# Editing a minibinder against a Streptomyces anti-sigma factor antagonist

Target, an anti-sigma factor antagonist from Streptomyces: MERGRFQVQGEVQSAGIGVVRVSGELDYDGVAALEDAVRSVRALGSHCLLLDLSGLTFMDSSGVNALLKARRDAHVTGGWMRIAGPQPPVLKVIELVGLDQAIPLYNSVSDALEA

Starting binder: MSEEEEEELLRAIGPVIKEAFKELLEEIIRRTGDPELAEKFERARAAFLDVYENEGITAEDAVFLFELIRSRYREKVEEALRRRRRRR

All structures and effects on binding described here were computed predictions, and none was measured.

## Helix 3 and the loop before it

Relative to the starting design, Ile69→Val + Glu75→Lys was predicted to bind about the same. Binder Ile69 had packed against target Val97, which the shorter valine only grazed. Binder Glu75 had brushed target Gln101, while the lysine found no steady partner. Binder Arg43 and Ala44 also slipped off target Leu96. These losses appeared tolerable, but the edits were not kept.

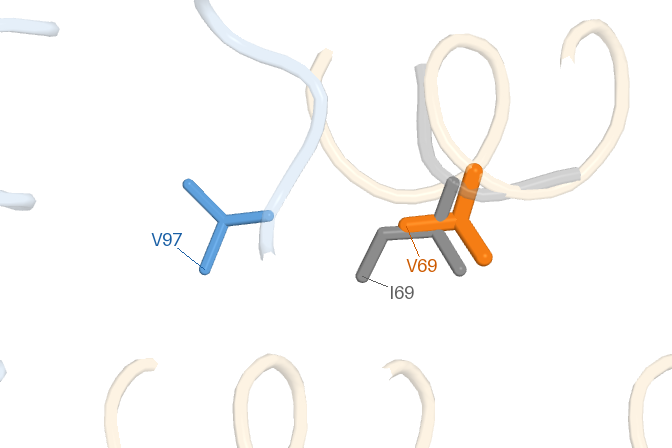
Ile69→Val beside target Val97, with the old side chain gray, the new one orange and the target's residues blue. The close-ups each come from a single predicted structure, whose polar contacts are dashed; the text goes by what most predictions agree on, which may be fewer bonds.

Val51→Ala + Glu55→Asp was predicted to give a tighter binder than the starting design. On binder helix 2, Val51 had rested against target Ser61, Val64 and Asn65; alanine barely reached Ser61. In the following loop, binder Glu55 had hydrogen-bonded to target Ser61 and Ser62. Aspartate kept the bond to Ser61, bonded to the backbone of Ser62 and preserved the binder's backbone bond to target Asn65. Binder Leu65 also gained packing against target Val64.

A short carboxylate suits the exposed backbone NH groups near the start of a helix, and the smaller pair may have let the binder settle closer. Neither edit could be credited alone. Both were carried forward in the best design so far.

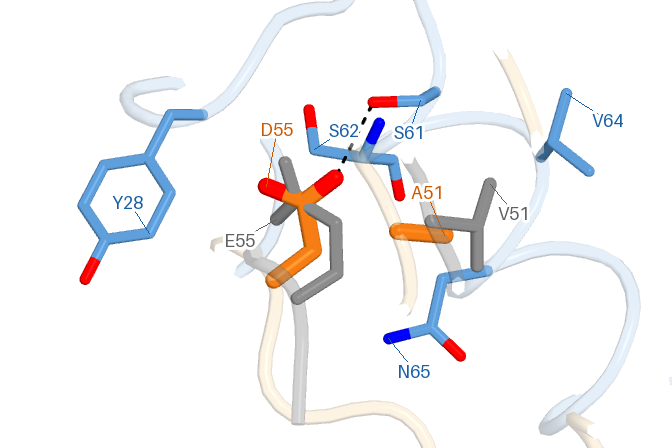
Glu55→Asp and Val51→Ala with target Tyr28, Ser61, Ser62, Val64 and Asn65.

The prediction for Leu68→Ile + Ile69→Phe was a large setback against the best design so far. Binder Leu68, on helix 3, had lain against target Gly98, Leu99 and Ala102, with a backbone hydrogen bond to Gln101, and binder Ile69 had covered target Val97. The variant could not be placed on the target with confidence, so its contacts were unknown. Isoleucine branches nearer the backbone than leucine, and phenylalanine is bulky; either might have spoiled the fit. Both edits were discarded.

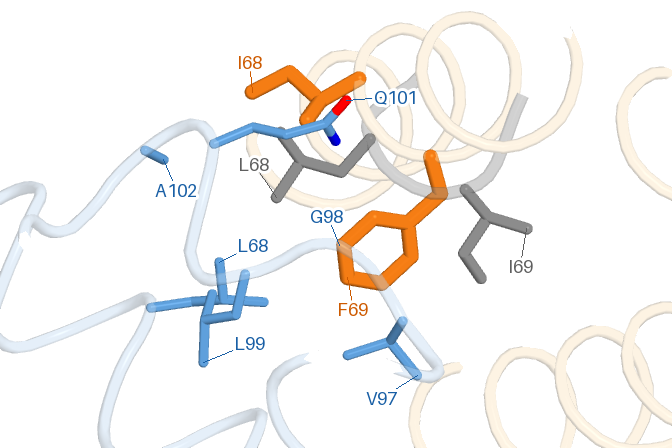
Leu68→Ile and Ile69→Phe laid onto the earlier design's pose, with target Leu68, Val97, Gly98, Leu99, Gln101 and Ala102.

Computed for Leu68→Thr + Ile69→Val was much weaker binding than for the best design so far. Again no reliable pose emerged. Valine at binder position 69 had been tolerated earlier, though in a different background, so suspicion fell on the threonine. Short, branched and partly polar, it would be a poor substitute for leucine against target Leu99 and Ala102. The pair was dropped.

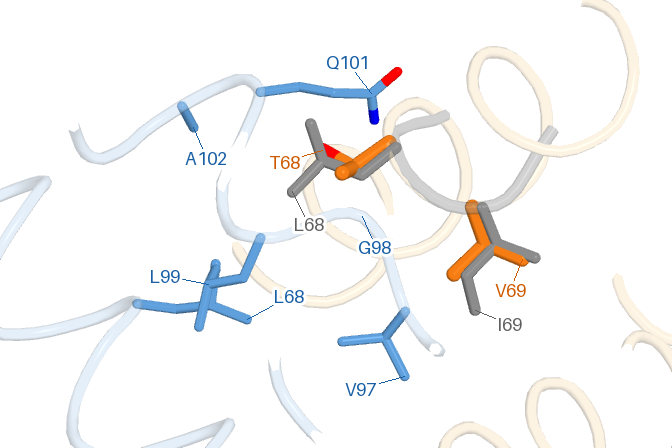
Leu68→Thr and Ile69→Val laid onto the earlier design's pose, with target Leu68, Val97, Gly98, Leu99, Gln101 and Ala102.

## Around target Leu96 and Arg72

The Lys40→Arg + Glu60→Met variant was expected to bind far worse than the best design so far, and was set aside. Binder Lys40, on helix 2, had only skimmed target Leu96, and binder Glu60, on helix 3, had only skimmed target Arg72. The variant had no dependable pose. Removing a negative charge near that arginine might have mattered, but such light contacts did not explain so large a drop.

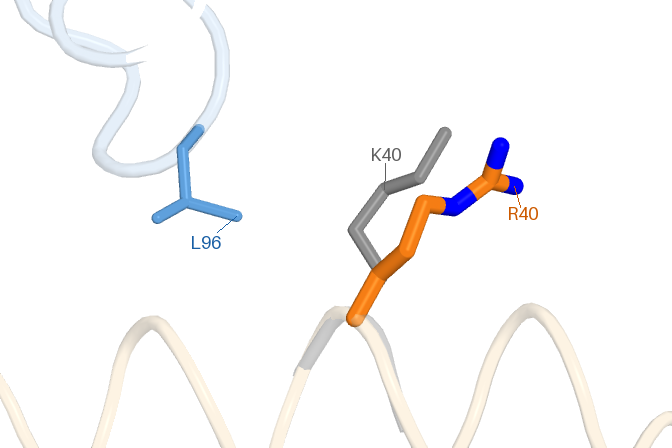
Lys40→Arg laid onto the earlier design's pose, beside target Leu96.

Phe64→Leu left the modelled binder about as sticky toward the target as the best design so far. The binder's ring, on helix 3, had packed against target Leu68, Arg71 and Ala102, whereas leucine just reached Leu68 and Arg71. Meanwhile binder Asp55 gained a hydrogen bond to target Ser62, binder Thr58 gained one to target Arg72, and binder Leu68 packed against target Gln101. These may have offset the lost ring. Phenylalanine stayed.

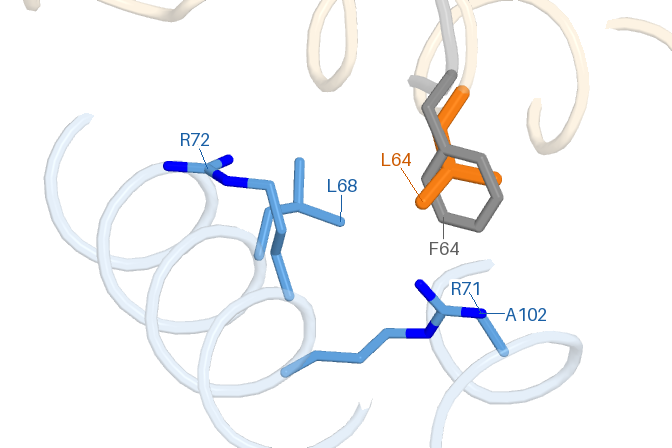
Phe64→Leu with target Leu68, Arg71, Arg72 and Ala102.

## Helix 2 and the hydrophobic surface

Relative to the best design so far, Arg43→Trp + Ile57→Asn was predicted to bind worse. On binder helix 2, Arg43 had touched target Leu96, and tryptophan spread across Val93, Leu96 and Val97. In the binder's loop, Ile57 had packed against target Asn65, and asparagine hydrogen-bonded to it instead.

Both looked locally reasonable, but the surroundings shifted. Binder Lys40 gained packing on target Leu96 as binder Ala44 lost it, and binder Ala51 met target Asn65. Binder Asp55 gained a backbone bond to target Lys69 but lost its bonds to target Ser61 and the Ser62 backbone. Losing that anchor may have outweighed the added packing, though either edit could have caused it. Neither was kept.

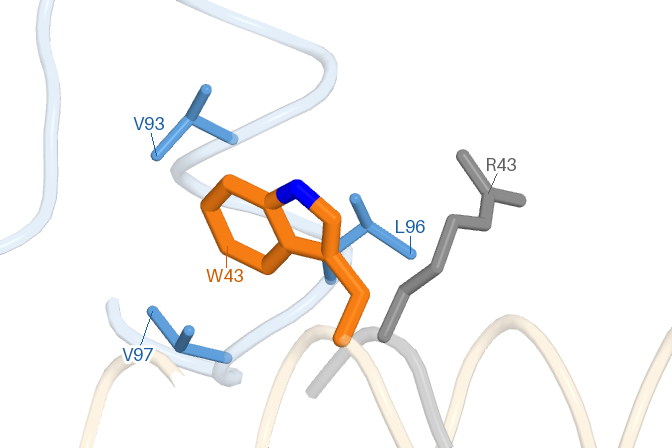
Arg43→Trp with target Val93, Leu96 and Val97.

Ala47→Ile gave a binder predicted to hold the target more tightly than the best design so far. Alanine, on binder helix 2, had scarcely reached target Ser61 and Val97. Isoleucine packed against both and against Val64, while binder Lys40 settled onto target Leu96. The larger hydrophobic side chain seemed to fill a gap between target helices without disturbing the loop's hydrogen bonds. Here the gain belonged to a single edit, which joined Ala51 and Asp55 in the best design so far.

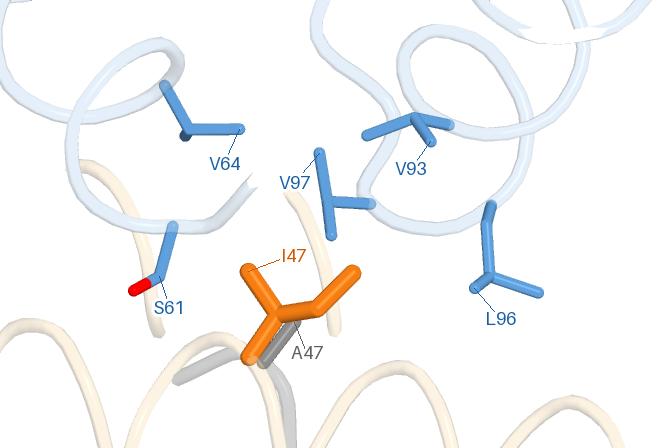
Ala47→Ile with target Ser61, Val64, Val93, Leu96 and Val97.

Phe64→Leu, now tried alongside Ile47, was predicted to be a neutral change from the best design so far. Leucine again gave up the ring's contact with target Ala102 and only grazed target Leu68 and Arg71, while binder Leu68 picked up target Gln101. Binder Arg72 lost its packing on that glutamine, and binder Arg43 came close to the like charge of target Lys92. The edit was not adopted, but its similar outcome in both backgrounds suggested that the ring was dispensable.

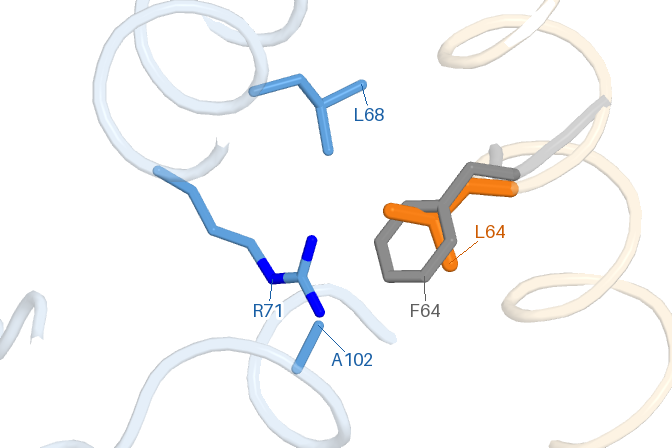
Phe64→Leu with target Leu68, Arg71 and Ala102.

For Ala44→Val + Leu68→Tyr, the computation gave much weaker binding than for the best design so far. Valine on binder helix 2 packed against target Leu96, as alanine had. Tyrosine lay against target Gly98 and Gln101, but lacked leucine's packing on Leu99 and Ala102 and its backbone bond to Gln101. Binder Arg43 also left target Leu96, binder Leu65 left target Val64, and binder Ser71 lost its hydrogen bond to target Gln101.

The ring may have been too large to seat where leucine did. Together with the isoleucine and threonine variants, this suggested a site selective for shape, although binder position 68 was never edited alone. Both edits were rejected.

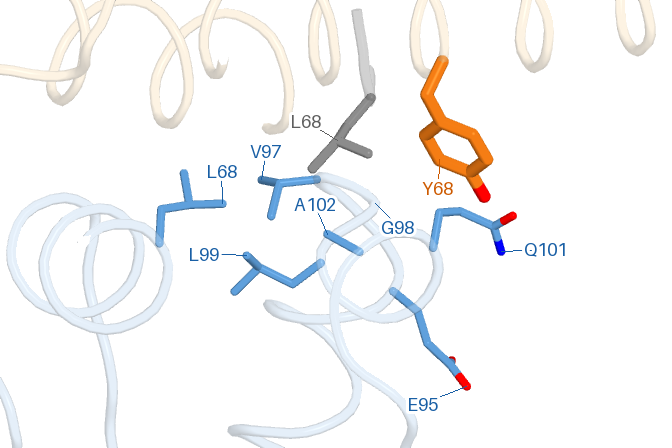
Leu68→Tyr with target Leu68, Glu95, Val97, Gly98, Leu99, Gln101 and Ala102.

## The rim and outer faces

The Asp50→Asn variant was expected to bind about as well as the best design so far. Both side chains, on binder helix 2, made only glancing contact with target Ser61, and elsewhere binder Arg72 lost its packing on target Gln101. The negative charge seemed to contribute little here. Aspartate was retained.

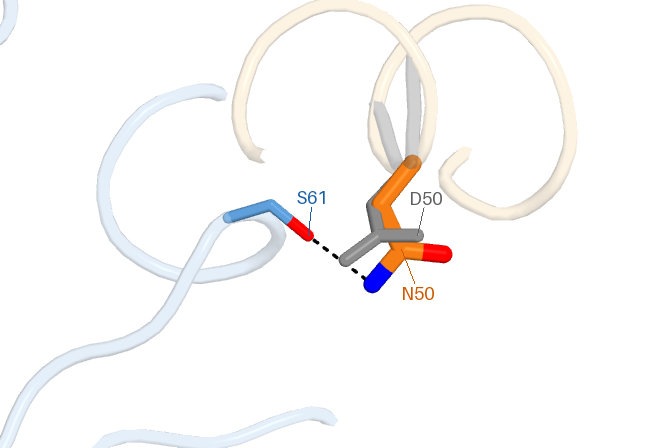
Asp50→Asn beside target Ser61.

Pro35→Glu + Arg70→Lys made the binder no more or less sticky, in the prediction, than the best design so far. Neither position 35 on binder helix 2 nor position 70 on helix 3 touched the target steadily, before or after, which probably explained the indifference. The edits were not carried forward.

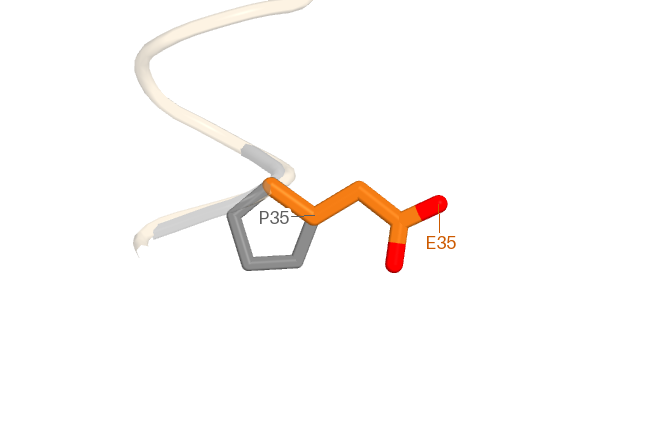
Pro35→Glu, with no target residue close enough to be drawn.

## Around the target's Gly98 loop

Compared with the best design so far, Arg72→Asn + Tyr73→Ile was predicted to bind about the same. On binder helix 3, Arg72 had formed a salt bridge with target Asp100, bonded to the Glu95 backbone and packed on Gly98 and Gln101. Asparagine lost the salt bridge, but stayed against Gly98 and hydrogen-bonded to Gln101 and the backbones of Glu95 and Leu96.

Binder Tyr73 had bonded to that same Leu96 backbone, whereas isoleucine made no lasting contact. Binder Glu75 gained a bond to target Gln101, while binder Leu68 lost its backbone bond there and its packing on target Gly98. One polar network apparently substituted for another, and the edits were not kept.

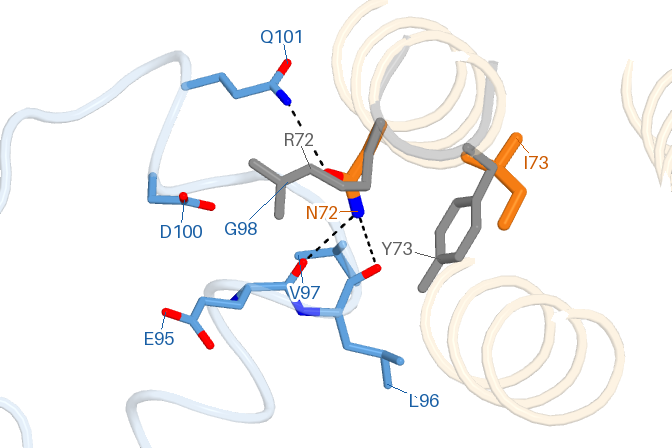
Arg72→Asn and Tyr73→Ile with target Glu95, Leu96, Val97, Gly98, Asp100 and Gln101.

## Helix 1

Glu8→Arg was predicted to yield about as tight a binder as the best design so far. Neither side chain on binder helix 1 had steady contact with the target, so the charge reversal probably went unnoticed at the interface. Glutamate remained.

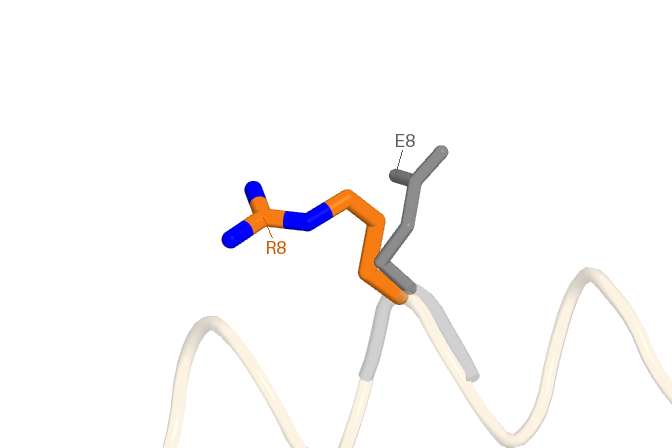
Glu8→Arg, with no target residue close enough to be drawn.

## Facing target Val64 and Ser61

Ala44→Asn + Leu65→Tyr amounted to a large predicted setback from the best design so far. Binder Ala44 had packed against target Leu96, and binder Leu65, on helix 3, against target Val64, Leu68 and Val97. The variant's placement was too uncertain to read new contacts. Asparagine would put a polar amide against leucine, and tyrosine would bring bulk and a hydroxyl into a hydrophobic patch. Either might have been responsible, and both were discarded.

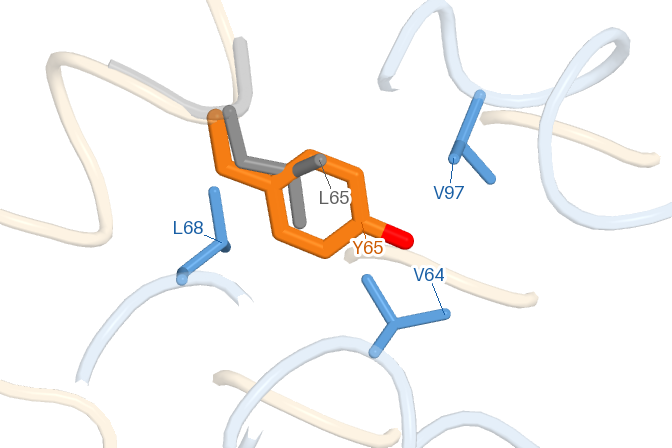
Leu65→Tyr with target Val64, Leu68 and Val97.

Computed binding for Asp50→Ser was essentially unaltered from the best design so far. Serine hydrogen-bonded to target Ser61, which the binder's aspartate had only brushed. A bond at the rim competes with water and may have gained little. As with asparagine, this position seemed tolerant, and the edit was not adopted.

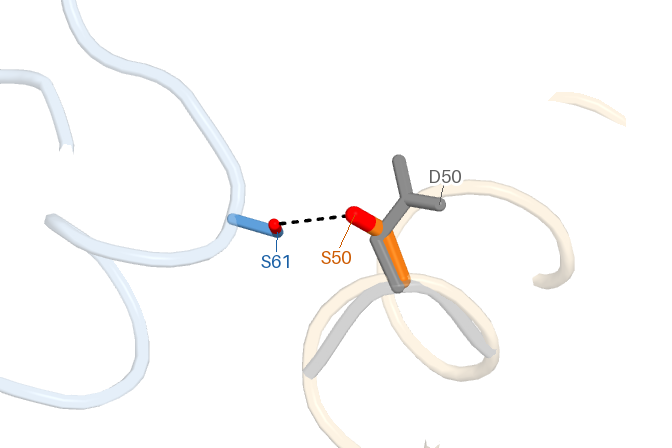
Asp50→Ser beside target Ser61.

## What the predictions favor

The best design overall carried Ala47→Ile + Val51→Ala + Glu55→Asp. It had a confidently modelled interface and was predicted to bind better than the start.

Final sequence: MSEEEEEELLRAIGPVIKEAFKELLEEIIRRTGDPELAEKFERARAIFLDAYENDGITAEDAVFLFELIRSRYREKVEEALRRRRRRR

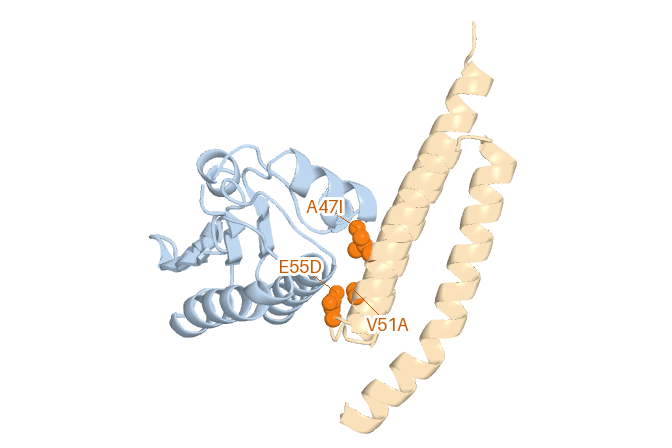
The whole final complex, with the target pale blue, the binder pale orange and the side chains that differ from the start as orange spheres.

The predictions favored aliphatic side chains fitted to the target's hydrophobic surface. Binder Ile47 and Leu65 covered target Val64 and Val97, binder Ile69 added to the cover of Val97, and binder Leu68 lay against target Gly98, Leu99 and Ala102. Enlarging alanine at binder position 47 was the clearest single gain. Beside this core, the predictions favored a small residue at binder position 51 together with Asp55, which hydrogen-bonded to target Ser61 and Ser62.

The edges were more forgiving. Binder position 64 accepted phenylalanine or leucine, and position 50 accepted aspartate, asparagine or serine. Binder Arg72 and Tyr73 bonded to the backbone of target Glu95 and Leu96, but asparagine at 72 could apparently serve for both, even without the salt bridge to target Asp100.

The predictions argued against replacing binder Leu68, placing aromatic rings at 65 or 69, changing Ala44, or adding bulk at the cost of Asp55's bonds. They also disfavored Lys40→Arg + Glu60→Met. Each of these warnings came from paired edits, so the blame on any one position remained an inference.